Mutational analysis of a minibinder against an AIG2-like protein

The target was a gamma-glutamylcyclotransferase AIG2-like domain-containing protein from Aurantimonadaceae.

Target sequence: MTDYIAFYGSLMERANDPAAPSRTGLSRYISPCRIAGVLRDHGAYPGFFPPDNAPRGSVQSEIVKAELHELVGPEAFEIFDRYENYDPRNEAASLYVRRRIRLLAPEIEAWVYVSQLSPMDPRVPGDDWAAFRGGCL

Starting binder sequence: SDEALNYLSLKELFDLGGELAKKVRSDKAKDFYYSLYEKYKKYGSIPEQREDLREEIKIIIKRFISLLQ

Computed backbone of the complex, before any changes:
Amino acid sequence: MTDYIAFYGSLMERANDPAAPSRTGLSRYISPCRIAGVLRDHGAYPGFFPPDNAPRGSVQSEIVKAELHELVGPEAFEIFDRYENYDPRNEAASLYVRRRIRLLAPEIEAWVYVSQLSPMDPRVPGDDWAAFRGGCL
Amino acid sequence: SDEALNYLSLKELFDLGGELAKKVRSDKAKDFYYSLYEKYKKYGSIPEQREDLREEIKIIIKRFISLLQ
């Protein structure tokens, strides 16, 4: 069974972030995708926040621009969880938590890292981290 | 421990976080500390902001401690 992950930040292929770990042997880009929710600007990294009342909280203005990837390697979660500072055995000491979420487009389930940082941080313009940082980098 | 952090002032929490950041190997986790420290410098004297800052720095400190074990 194919397992999927959606990236919206530094792990996106189009983000081209030199500080992010290599995805070689871990994941393979498939397509753009869309996730109900918002992105917040935590400074160097974005944070995804799902809507309070999903799916009813899915308004057109709350659509995150992301990348759909296929998970291809046995070390993918170990490496991505370490980079995202997610410990599945201790979520209280995690900066992000990994959740299976049904995407808006395509309509499939994918793993998504959900922020545990401030939901009061500024909204990323267009909920599109690569576009936002591409103009600054 | 988690409960011990509740006895520290906001300043003491940021001082502790800064000392732990020197030892931690995760650049991403350290970047979150430095970003939060900038918010603390700007907003740390505003009462409405202090509770949010306190909750965030506690999460970061717990993450740092976990990384060092």

All structures and effects described here were predicted, and none was measured.

1. The mutant with asparagine in place of Asp52 and tryptophan in place of Ile60 was predicted to bind far less tightly than the starting binder, which remained the working design. These helix 4 residues had only grazed target Met120 and Leu95, respectively. No reliable complex was obtained, so crowding by the bulky indole was only a conjecture.

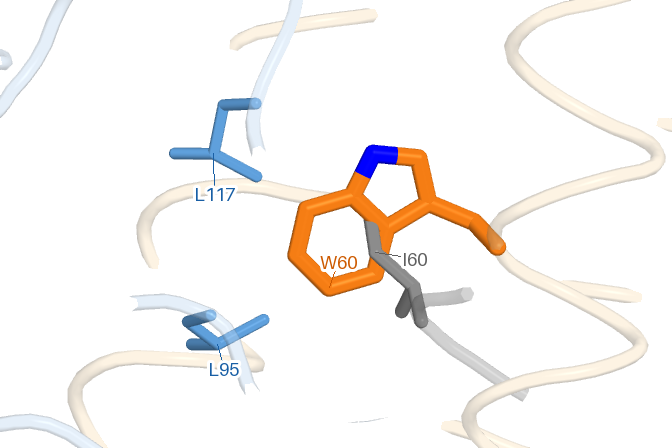
Tryptophan in place of Ile60 near target Leu95 and Leu117, with the old side chain gray, the new one orange and target residues blue. Each close-up shows one of several predicted models, with close polar atoms joined by dashes; the text follows the consensus of the predictions, so the two can differ.

2. With tyrosine in place of Lys28 and asparagine in place of Leu67, the target was expected to be bound far worse. Lys28, in helix 3, had lain against target Tyr45 and Tyr83 and formed a salt bridge with Glu84, whereas Leu67 had merely brushed target Asn85. The mutant could not be placed confidently, but losing the charge pair was a plausible cause.

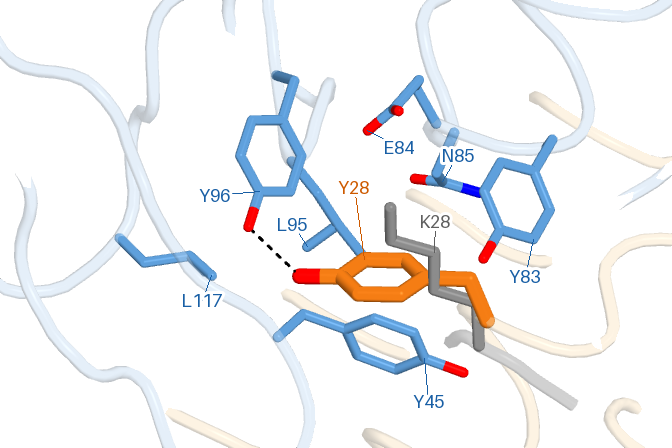
Tyrosine in place of Lys28, with target Tyr45, Tyr83 and Glu84.

3. In the mutant with tyrosine in place of Phe32 and phenylalanine in place of Ser66, predicted recognition was much poorer. Phe32, in helix 3, had nestled among target His42, Tyr45, Leu95, Tyr96 and Leu117, while Ser66, in helix 4, had scarcely reached target Asp87 and Ala93. The new arrangement was uncertain, and either enlarged side chain might have fitted badly.

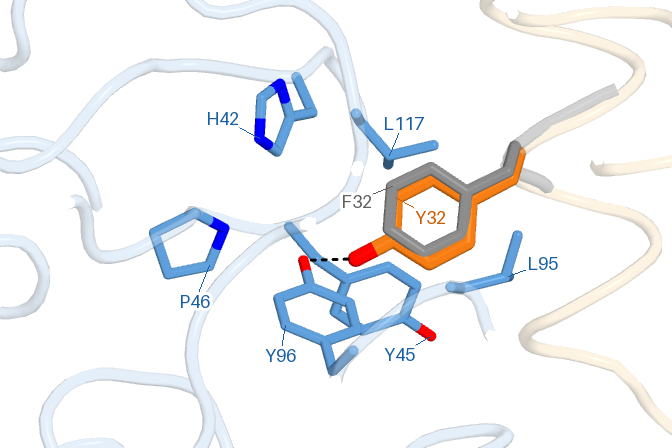
Tyrosine in place of Phe32, with target His42, Tyr45 and Tyr96.

4. According to the model, tyrosine in place of Leu36 with aspartate in place of Glu56 likely enhanced binding greatly. Leu36, in helix 3, had lacked a stable partner, but tyrosine hydrogen-bonded to target His42 and Asp121 and rested against Leu117. The binder's shorter Asp56 kept the hydrogen bond to the target's Ser118 backbone, added contact with Leu117 and no longer held a negative charge near Asp121. Both mutations may have helped, and both entered the working design.

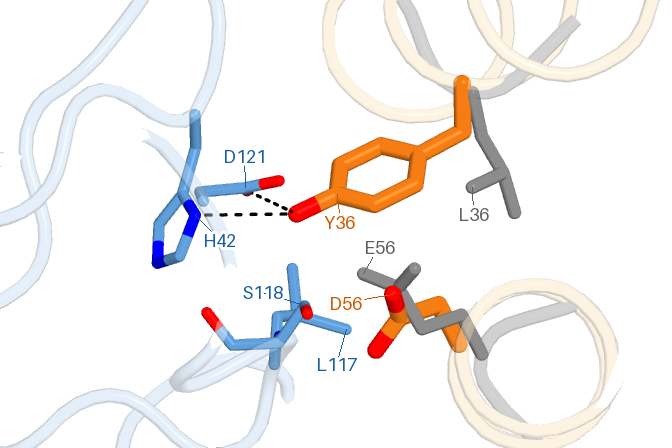
Tyrosine in place of Leu36 and aspartate in place of Glu56, with target His42, Leu117, Ser118 and Asp121.

5. Phenylalanine in place of Lys28 with serine in place of Asp56 sharply decreased computed affinity. The ring lay against the target's tyrosines but could not form the salt bridge to Glu84, and serine hardly reached target Leu117 and Ser118. These losses apparently outweighed new contacts made by binder Tyr36.

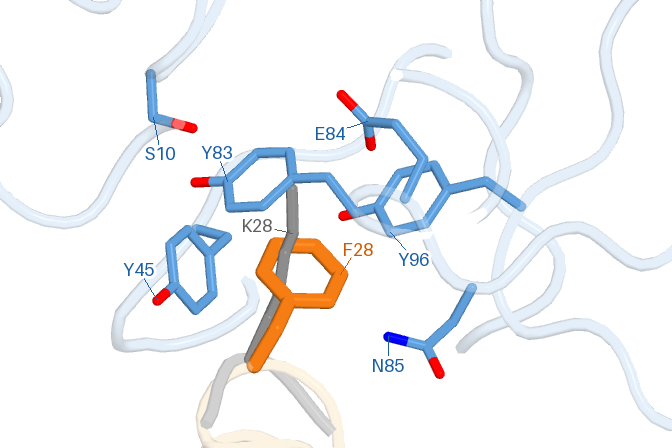
Phenylalanine in place of Lys28, with target Tyr45, Tyr83, Glu84 and Tyr96.

6. The mutant with methionine in place of Lys28 and tyrosine in place of Ile59 was predicted to bind much less tightly than the working design. Ile59, in helix 4, had contacted target Leu117, and no dependable structure showed what replaced that contact. Methionine resembles lysine in length but is uncharged, again suggesting a need for the salt bridge.

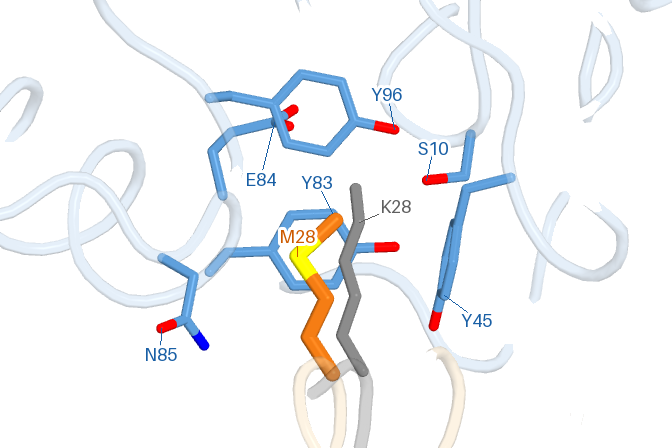
Methionine in place of Lys28, with target Tyr45, Tyr83 and Glu84.

7. With valine in place of Tyr36 and serine in place of Arg63, far worse binding was expected. Valine held none of the tyrosine's contacts. Arg63, in helix 4, had hydrogen-bonded to target Asn85 and lain along Ala93 and Leu95, of which serine retained only Leu95. Both replacements were probably too short.

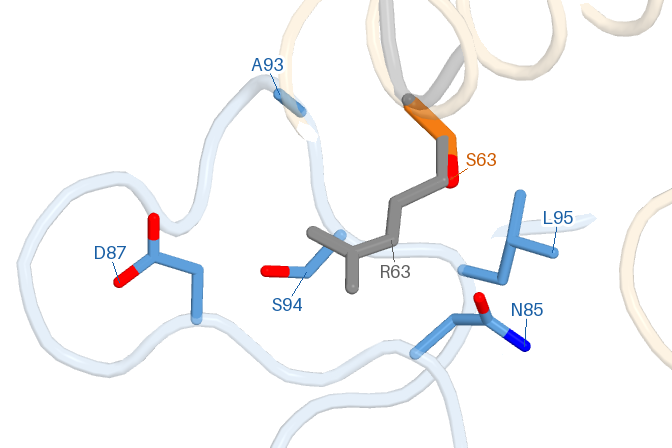
Serine in place of Arg63, with target Asn85, Ala93 and Leu95.

8. In the mutant with tyrosine in place of Asp2 and lysine in place of Asp27, predicted recognition was better. Neither aspartate had engaged the target consistently. Tyr2, in a binder loop, now hydrogen-bonded to target Asn90, and Lys27, in helix 3, met target Ala19. Their contributions could not be separated, and both were carried forward.

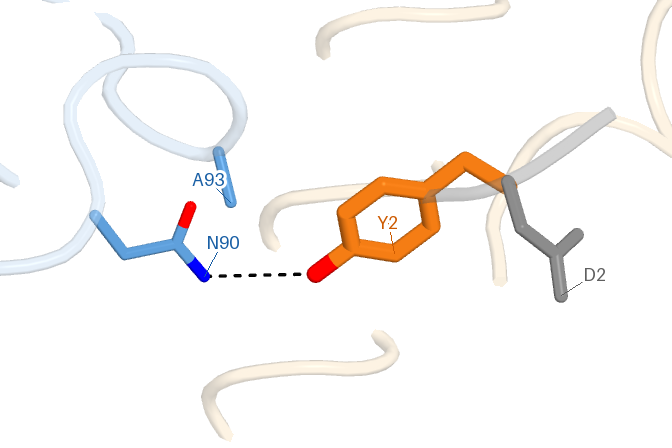
Tyrosine in place of Asp2, with target Asn90 and Ala93.

9. The model indicated that threonine in place of both Ser35 and Asp56 likely enhanced binding. Binder position 35 stayed marginal to the interface. Thr56 kept its contact with target Leu117 but gave up the Ser118 backbone hydrogen bond. Binder Tyr36 now made such a bond and settled against target Ser118 and Asp121. It had done likewise in mutant 5, so the contacts explained the gain only partly. Both threonines joined the working design.

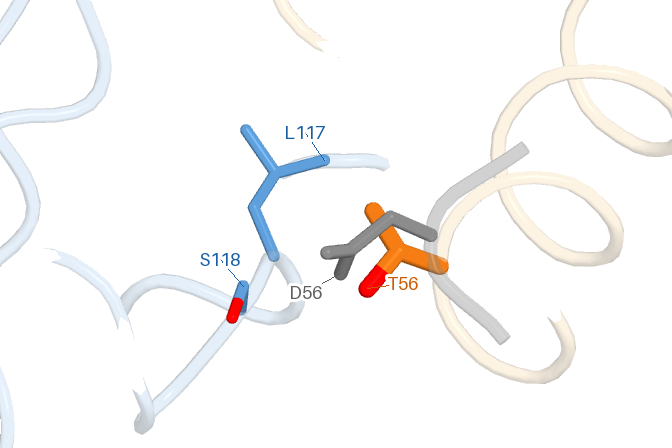
Threonine in place of Asp56, with target Leu117 and Ser118.

10. Lysine in place of Phe32 with tyrosine in place of Ser66 greatly decreased modelled affinity. The new side chains hydrogen-bonded to target Tyr96 and Asp87, respectively, but position 32 lost target Leu95, and binder Tyr2 lost its hydrogen bond. A charge among largely hydrophobic neighbours may have been costly, as may a ring at position 66, a feature shared with mutant 3.

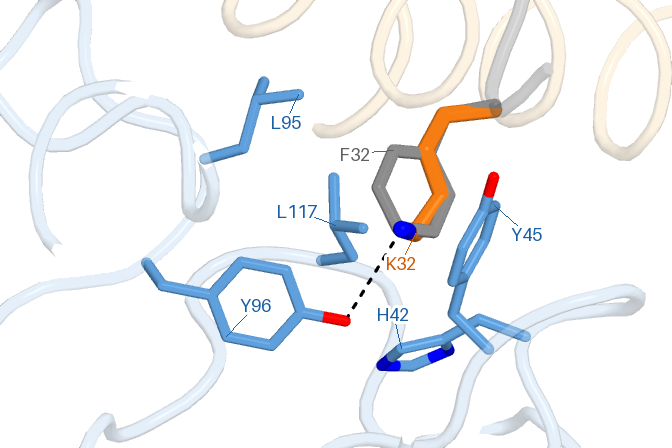
Lysine in place of Phe32, with target Tyr45, Leu95 and Tyr96.

11. The mutant with alanine in place of Phe32 and isoleucine in place of Thr35 was predicted to bind about as tightly as the working design, and was not retained. Alanine surrendered nearly all the ring's packing. Perhaps in compensation, isoleucine covered target His42, Gly43 and Ala44, and binder Lys28 reached target Tyr96.

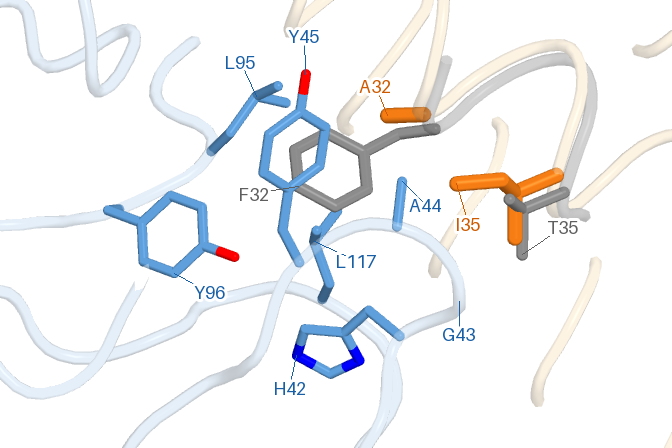
Alanine in place of Phe32 and isoleucine in place of Thr35, with target His42, Gly43, Ala44 and Leu95.

12. With glutamine in place of Ile59 and methionine in place of Lys62, the target was expected to be bound about equally well, and the working design stood. Glutamine exchanged packing against target Gln116 for hydrogen bonds to the Ala92 and Ser94 backbone, while methionine preserved contact with target Ala93. Binder Tyr2 lost its hydrogen bond, and gains and losses seemingly cancelled.

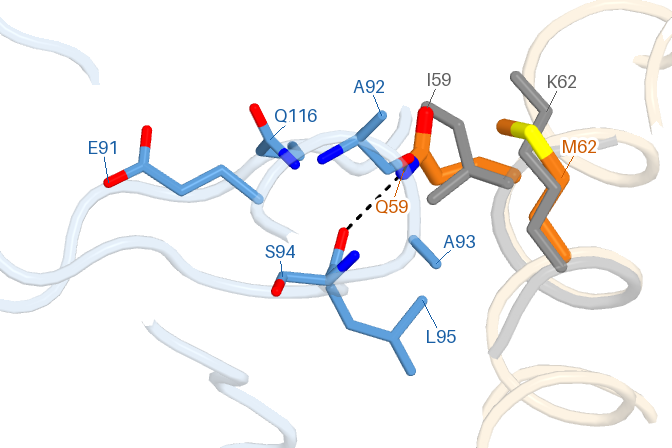
Glutamine in place of Ile59 and methionine in place of Lys62, with target Ala92, Ala93, Ser94 and Gln116.

13. In the mutant with leucine in place of Lys27 and tryptophan in place of Ile59, computed recognition was poorer. Leucine lost only a glancing contact with target Tyr45, while tryptophan kept target Gln116 and added Ala92. The contacts did not account for the decline.

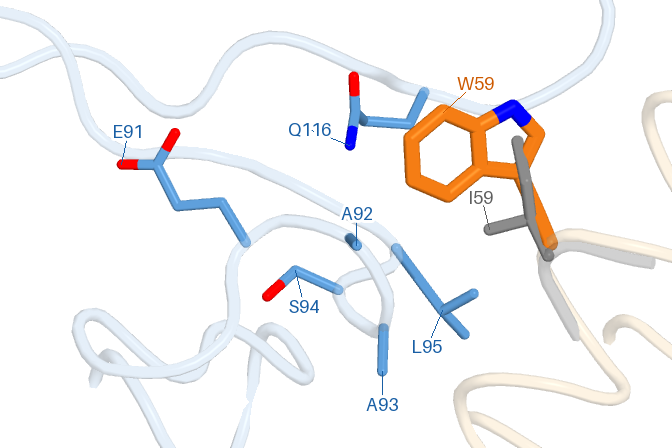
Tryptophan in place of Ile59, with target Ala92 and Gln116.

14. By the model's estimate, arginine in place of Lys39 with phenylalanine in place of Leu67 likely diminished binding severely. Arginine, in helix 3, kept the salt bridge to target Asp121 and added another to Asp41, while phenylalanine only skimmed target Ala93. However, binder Tyr36 lost its hold on target His42 and Leu117, and binder Tyr2 its hydrogen bond. These disturbances may have cost more than the new bridge supplied.

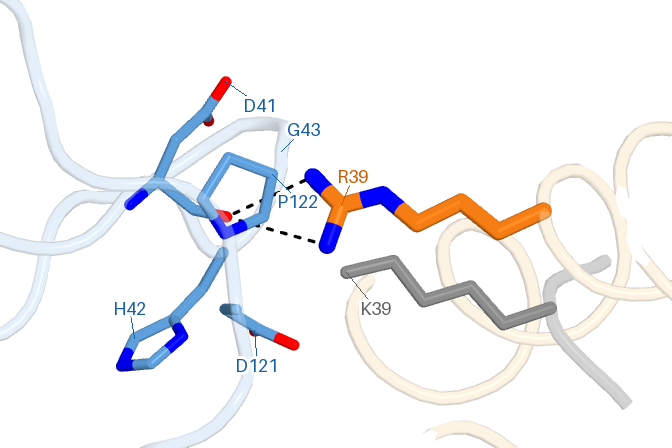
Arginine in place of Lys39, with target Asp41, His42 and Asp121.

15. Phenylalanine in place of Tyr36 with serine in place of Asp52 decreased predicted affinity. Serine reproduced the aspartate's contacts with target Ser118 and Met120. Phenylalanine, lacking the hydroxyl, lost the hydrogen bonds to target His42, Asp121 and the Ser118 backbone, along with some packing, making it the likelier cause.

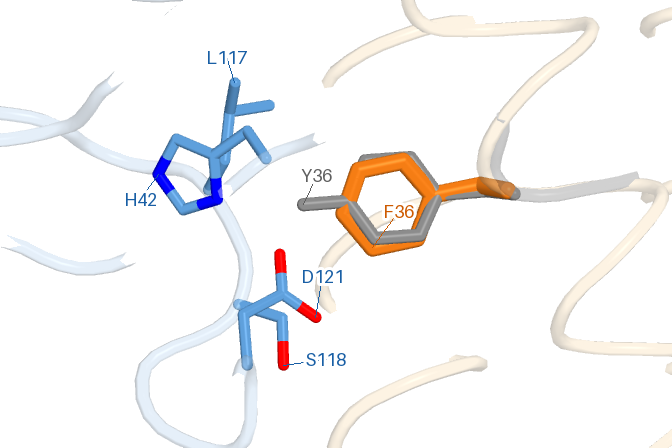
Phenylalanine in place of Tyr36, with target His42, Ser118 and Asp121.

16. The mutant with serine in place of Lys39 and tryptophan in place of Ile59 was predicted to bind far less tightly. Tryptophan still met target Gln116, but the salt bridge to target Asp121 disappeared, as did binder Tyr2's hydrogen bond. The steeper fall than in mutant 13, which shared the tryptophan, suggested that Lys39 mattered.

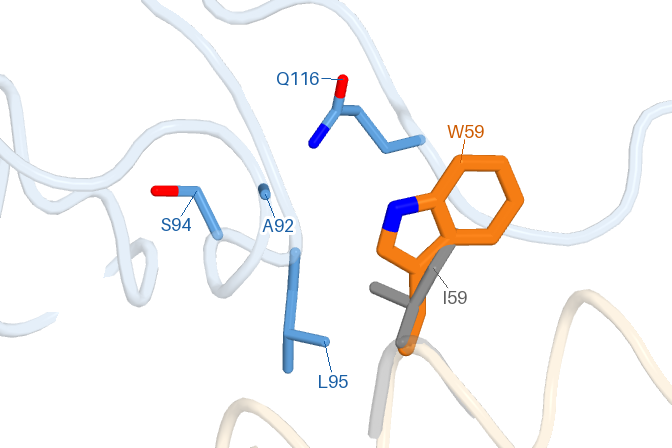
Tryptophan in place of Ile59, with target Leu95 and Gln116.

17. With alanine in place of Phe32 and tyrosine in place of Gln49, binding was expected to be about unchanged, and neither was kept. Tyrosine, in helix 4, made fuller contact with target Met120, binder Lys28 again reached target Tyr96, and binder Thr35 hydrogen-bonded to the target's His42 backbone. Together these may have offset the missing ring.

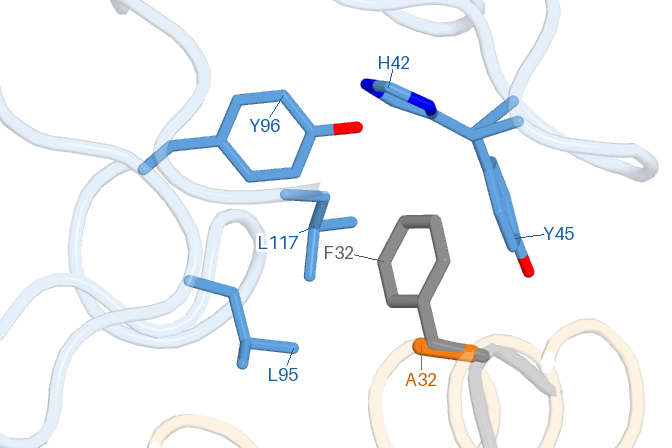
Alanine in place of Phe32, with target Tyr45, Leu95 and Leu117.

Mutant 9 ranked best overall, with a confidently modelled interface and far better predicted binding than the starting binder. It differed from that sequence by carrying Tyr2, Lys27, Thr35, Tyr36 and Thr56.

Final binder sequence: SYEALNYLSLKELFDLGGELAKKVRSKKAKDFYYTYYEKYKKYGSIPEQREDLRETIKIIIKRFISLLQ

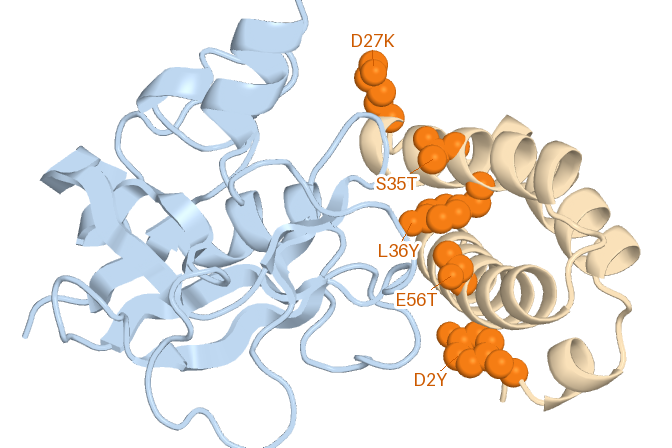
The final complex, with the target pale blue, the binder pale orange and side chains that differ from the start as orange spheres.

Because mutations came in pairs, the preferences of single positions remained inferences. In binder helix 3, the predictions favored tyrosine at 36, hydrogen-bonded to target His42, Ser118 and Asp121, and lysines at 28 and 39, paired with target Glu84 and Asp121. In helix 4 they favored threonine at 56 against target Leu117 and a long arginine at 63 reaching target Asn85. Tyrosine at 2 with lysine at 27 was preferred to aspartates. Binder Phe32 packed broadly, yet alanine was tolerated alongside added contacts elsewhere. The predictions disfavored mutants that replaced Lys28 or Lys39, removed the Tyr36 hydroxyl, put tyrosine or lysine at 32, or introduced aromatic rings at binder positions 59, 60, 66 or 67.